Biochemist: The target is a bacterial SnoaL-like domain-containing protein: MSDSISTFFDAWQIEDANDRLDQITRAVTVGILYDDPRTPNTVTGIDALSHYVGMFSANAPGWSAKVVSKDTIGNVTRANIAFSGLDPDGVEKTQIGQYFVEKEGDLISRMVGFVGTGEQ

The starting design is an 87-residue minibinder: SKYYEEAFKEASEEFAEEGIDVEKTLEELEELLEKAPPGEKEDYNLIFEWMEYNVDKAKSLEEAKQIILEFLEYAVALHKALKRQLQ

In silico complex, binder last:
């Protein structure tokens, strides 16, 4: 019953590489294509995507991602994601990403992320 | 941190073996971040601050080095991504 988009973003807090890979495998197709403003090239495939997500977890300890809202038109879902956690001084921070998601069946096949919600 | 300088040097040498000049990359990255869309510089600064905090807490040179390697992997990837975006 879990939505694949929520399943994928729940992996962003998983530090253990095997657990993260298992979580992502349940959310995306084997041929997943992933881009965001920090990817130097399209991330292709489950192993590469799990490593990429792990780079976030390693560099922002205790941070997590949560689906705040989503809307679907045709085969494209626009999802607003809140990334939140503490900075080293203990101050709470939230950063918004906007993702455009395509699926094959119940699994994500393509995902493109942006910083913010498109304002300016 | 008593490990920071040595760990950073060792991590940088690993990247140098792969043909990446870390010092130059970070200088270029910081310049690109001044031109980047809002939020990207703040994300970088947050991650850098976490790296420094965690290295300060490291219990060994090897632990500090691994923390820095993870940061440099992120920074190198970000540098390439921003060059592609900002051409």
């Amino acid at each position: 019953m879990s939505d694949s988009i929520s399943t994928f973003f729940d992996a962003w807090q998983i530090e253990d590489a095997n657990d993260r890979l298992d979580q992502i495998t349940r959310a995306v197709t084997v041929g997943i294509l992933y881009d965001d403003p920090r990817t130097p090239n399209t991330v292709t495939g489950i192993d590469a995507l799990s490593h990429y997500v792990g780079m976030f977890s390693a560099n922002a300890p205790g941070w997590s991602a949560k689906v705040v809202s989503k809307d679907t038109i045709g085969n494209v879902t626009r999802a607003n994601i809140a990334f939140s956690g503490l900075d080293p001084d203990g101050v709470e921070k939230t950063q918004i990403g906007q993702y455009f998601v395509e699926k094959e069946g119940d699994l994500i096949s393509r995902m493109v992320g942006f910083v913010g919600t498109g304002e300016q | 941190s008593k490990y920071y300088e040595e760990a950073f040097k060792e991590a940088s040498e690993e990247f140098a073996e792969e043909g990446i000049d870390v010092e130059k990359t970070l200088e270029e990255l910081e310049e690109l971040l001044e031109k980047a869309p809002p939020g990207e510089k703040e994300d970088y600064n947050l991650i850098f601050e976490w790296m420094e905090y965690n290295v300060d807490k490291a219990k060994s040179l090897e632990e500090a080095k691994q923390i820095i390697l993870e940061f440099l992997e992120y920074a190198v990837a970000l540098h390439k991504a921003l060059k592609r975006q900002l051409q």

How does it sit?

Structural biologist: Binder helix 3 runs from target V115 and Q95 to a patch around P61 and P88. Helix 4 covers target M55, N59 and the P37–P40 loop. All structures and outcomes here are computed predictions, with no experiment to confirm them.

Biochemist: Each trial mutates the best binder so far, the parent. What does E40W/A77S do?

Structural biologist: E40 rests against target P37 and V115, and A77 against target P40. The variant scores level with the parent, which stays. W40 keeps only target P37, S77 makes glancing contacts, and binder Q85 loses its hold on target P37.

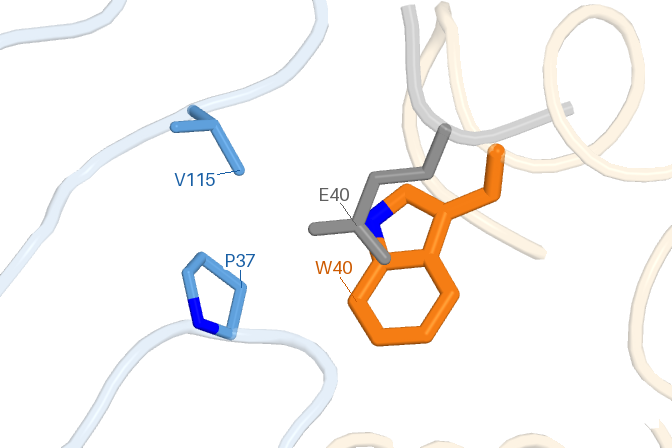
E40W beside target P37 and V115, with the old side chain gray, the new orange and target residues blue. These views use one predicted model apiece and draw its polar contacts as dashes; the text counts only contacts that most of the models share.

Biochemist: And E73I/Y74E?

Structural biologist: E73 lies against target M55, while Y74 grazes target R38, M55 and N59. The pair scores below the parent. Its placement is uncertain, so contacts cannot explain why.

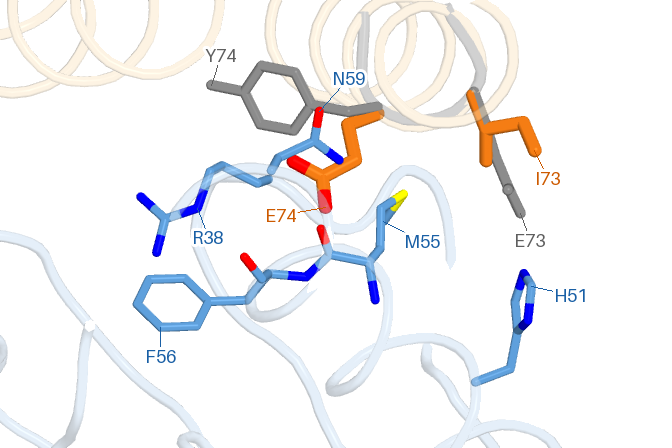
E73I/Y74E overlaid on the parent's pose, near target R38, M55 and N59.

Biochemist: What about D43N/W50Y?

Structural biologist: D43 hydrogen-bonds to target Q95. W50 covers target P61 and L86–P88, hydrogen-bonding to the L86 backbone. This variant is predicted to bind far more weakly. No reliable pose emerges, and either mutation could be responsible.

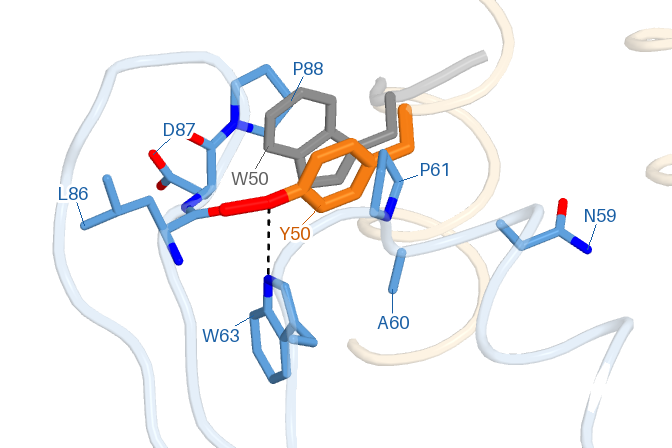
W50Y with target P61, L86, D87 and P88.

Biochemist: E70M, in helix 4?

Structural biologist: E70 hydrogen-bonds through its backbone to target N59. Methionine scores far below the parent and leaves the docking unresolved. Side-chain identity seems to matter even though that bond uses the main chain.

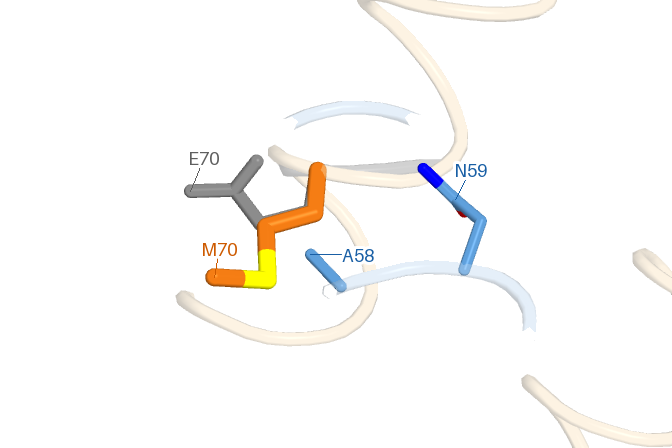
E70M overlaid on the parent's pose, beside target A58 and N59.

Biochemist: How does E40L/D43E fare?

Structural biologist: E40 meets target P37 and V115, and D43 bonds to target Q95. The pair is predicted to bind much more tightly and becomes the parent. L40 sits against target V115, while E43 lies along target R38 and forms a salt bridge with it. Leucine plausibly suits the nonpolar valine, and glutamate's extra methylene may help it reach the arginine, but their contributions are not separated.

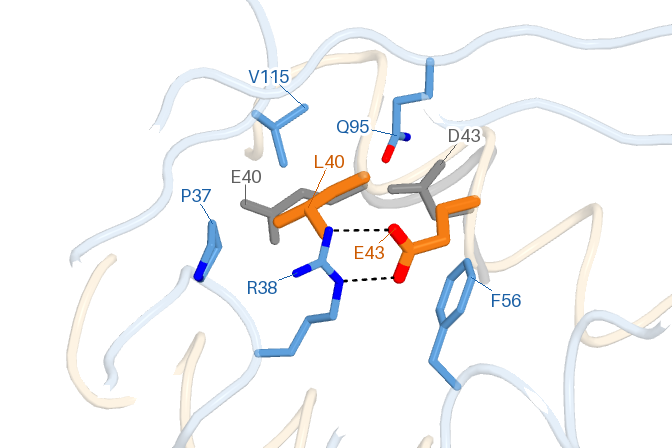
E40L/D43E among target P37, R38, Q95 and V115.

Biochemist: What happens with F71Q/E73F?

Structural biologist: F71 skims target N59, and in this parent E73 hydrogen-bonds to target H51 besides touching M55. The variant scores far below it. Q71 still skims target N59, but the H51 bond disappears and neither binder F73 nor Y74 sits firmly on target M55, which may explain the drop.

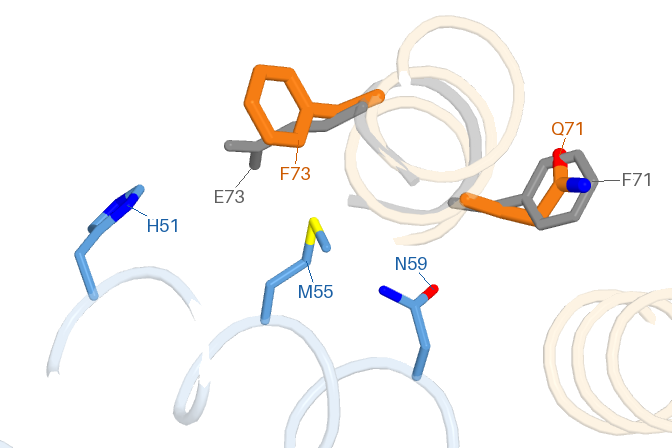
F71Q/E73F with target H51, M55 and N59.

Biochemist: And P37L/L40F?

Structural biologist: The binder's own P37, in a loop, brushes target V115, where L40 also rests. Predicted binding weakens. L37 only grazes target V115 and Q120, while F40 contacts target P37 and V115. Those contacts offer no clear cause, though losing proline could loosen the binder's loop.

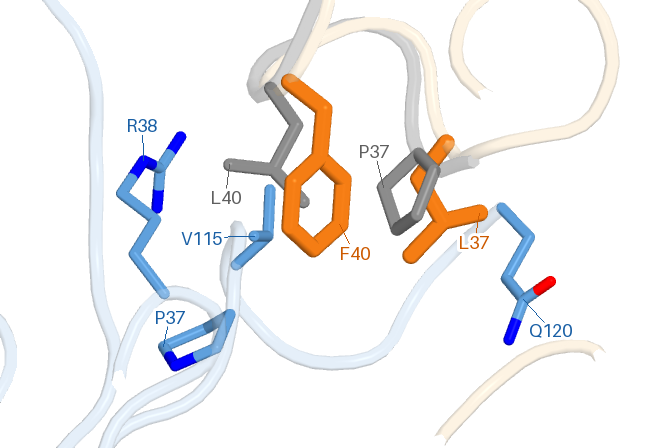
Binder P37L/L40F near target P37, V115 and Q120.

Biochemist: What of E43Q/W50D?

Structural biologist: E43 pairs with target R38, and W50 spans the patch from target P61 to P88. The result falls far below the parent, without a dependable pose. Glutamine cannot form the salt bridge, and aspartate would bring negative charge near target D87; either might hurt.

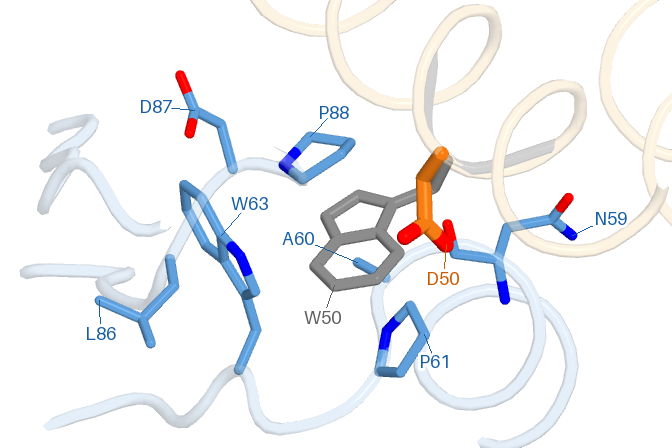
W50D overlaid on the parent's pose, near target P61, D87 and P88.

Biochemist: N54H/E73S?

Structural biologist: N54, in helix 3, just reaches target P61, while E73 engages target H51 and M55. This pair is predicted to bind more weakly. H54 settles against target P61 and binder L40 gains target P37, but S73 has no lasting partner and binder Y74 slips from target M55. The losses around position 73 may outweigh the gains.

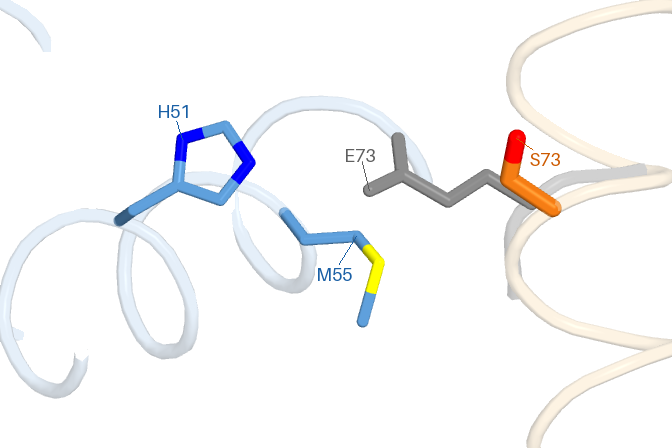
E73S beside target H51 and M55.

Biochemist: What does E70N give?

Structural biologist: E70 makes that backbone hydrogen bond to target N59. Asparagine scores above the parent and is carried forward. The bond is unchanged, so it does not explain the gain. Given the methionine result, a short, neutral, polar side chain may fit best here.

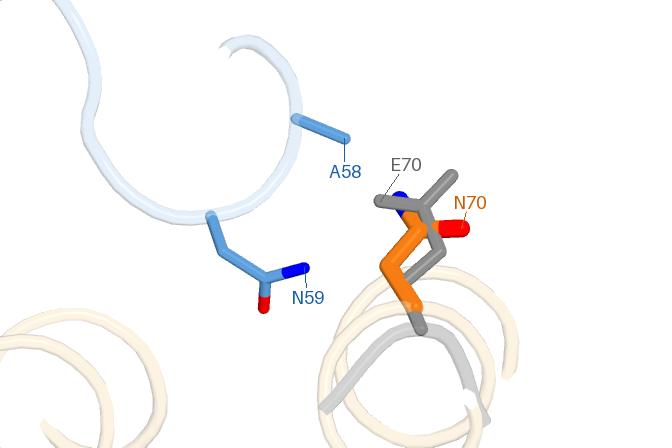
E70N beside target A58 and N59.

Biochemist: How about W50H/A77F?

Structural biologist: W50 covers target P61 and L86–P88, and A77 touches target P40. The variant scores below the parent. H50 keeps the bond to target L86 and contact with D87 and P88, but loses P61. F77 spreads across target R38–P40, Y52 and M55. Reduced nonpolar contact at 50 or a rigid ring at 77 could be the cost.

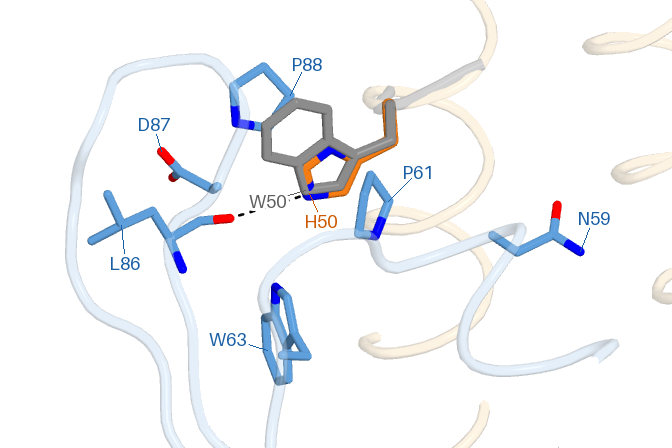
W50H with target P61, L86, D87 and P88.

Biochemist: And A77Y/A81N?

Structural biologist: Both alanines face the target loop, A77 at P40 and A81 at R38 and T39. Binding is predicted to be weaker. Y77 adds target Y52 and M55, and N81 hydrogen-bonds to the target P37 backbone, while binder Q85 loses its bond there. One bond is traded for another, and the added bulk may crowd the loop.

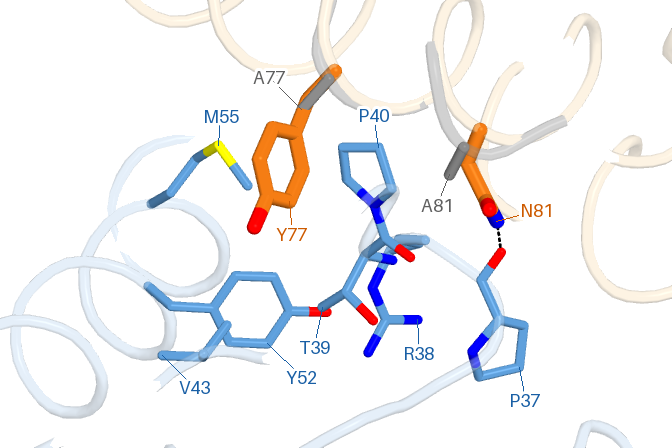
A77Y/A81N among target P37, R38, P40, Y52 and M55.

Biochemist: What about W50L alone?

Structural biologist: W50 offers its ring to target P61 and L86–P88, and a hydrogen bond to L86. Leucine scores about the same, so the parent keeps tryptophan. L50 nestles against target A60, D87 and P88 without that bond, suggesting that nonpolar contact is sufficient. Binder E49 also leaves the like-charged target D87, perhaps offsetting losses such as binder G39's bond to target Q95.

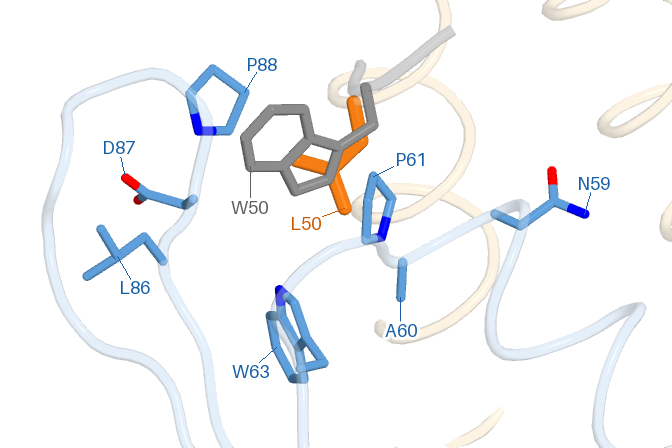
W50L with target A60, P61, D87 and P88.

Biochemist: How does E43D/F71I compare?

Structural biologist: E43 lies along target R38 in a salt bridge, and F71's backbone now hydrogen-bonds to target N59. The pair scores far below the parent. D43 keeps the bridge and bonds to target Q95 but no longer lies along the arginine, while I71 loses the bond to target N59. Either loss could matter, so a salt bridge alone seems insufficient.

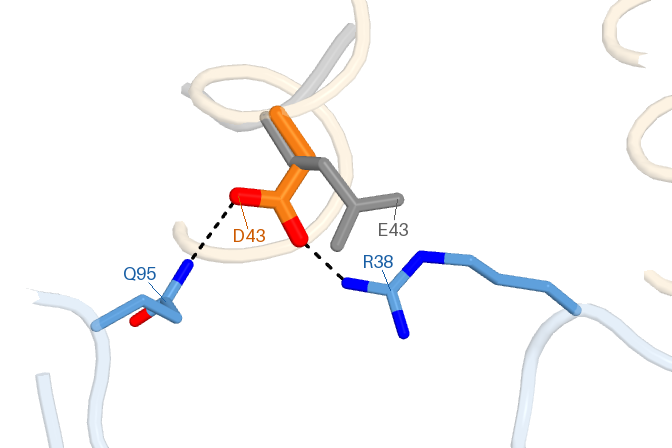
E43D beside target R38 and Q95.

Biochemist: And E43K?

Structural biologist: E43 supplies the negative partner for target R38. With lysine, the design is predicted to bind far more weakly and cannot be placed reliably. Repulsion between the two positive charges is the likely reason.

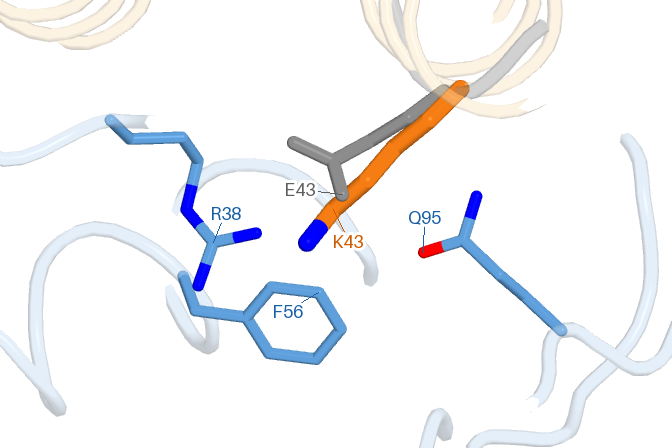
E43K overlaid on the parent's pose, near target R38, F56 and Q95.

Biochemist: What does G39E/A77M do?

Structural biologist: G39, in helix 3, bonds through its backbone to target Q95, and A77 touches only target P40. The variant scores above the parent and replaces it. E39 keeps the bond and rests against target Q95, V115 and G116. M77 reaches target R38, P40, Y52 and M55. Flexible methionine may fit this surface better than the rings did, and glutamate favors a helix more than glycine does, though neither mutation is isolated.

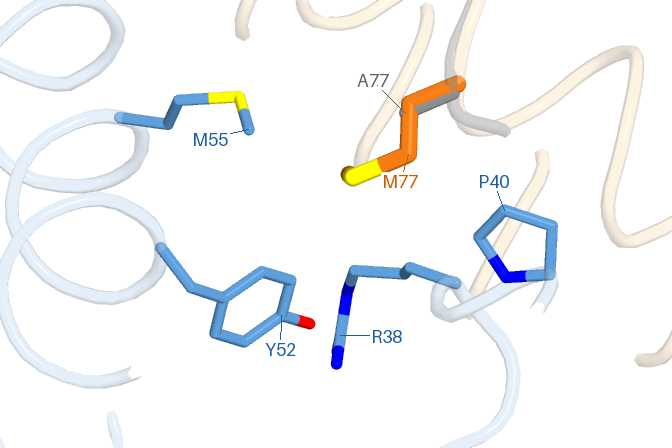
A77M among target R38, P40, Y52 and M55.

Biochemist: Which design ranks highest overall?

Structural biologist: The one carrying G39E/E40L/D43E/E70N/A77M: SKYYEEAFKEASEEFAEEGIDVEKTLEELEELLEKAPPELKEEYNLIFEWMEYNVDKAKSLEEAKQIILNFLEYAVMLHKALKRQLQ

Its interface is modelled with confidence, and it is predicted to bind far more tightly than the start.

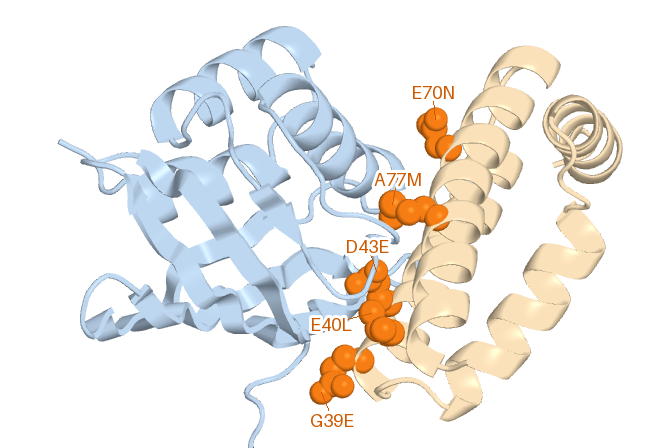
The final complex, with the target pale blue, the binder pale orange and side chains that differ from the start as orange spheres.

Biochemist: So what does this target want from a binder?

Structural biologist: On helix 3, the predictions favor glutamate at 43 against target R38, and tryptophan or leucine at 50 beside target P88. Binder E39 and L40 appear to suit the surface around target V115, although each arrives with a second mutation.

On helix 4, they favor asparagine at 70 by target A58 and N59, glutamate at 73 for target H51 and M55, and probably methionine at 77 between target P40 and Y52. Binder A81, R84 and Q85 line the target's P37–N41 loop, the latter two through hydrogen bonds.

The clearest things to avoid are lysine at 43 and methionine at 70. Paired mutations also argue, less directly, against more polar residues at 50, replacing F71 or E73, and aromatic rings at 77, where extra contacts do not ensure tighter predicted binding.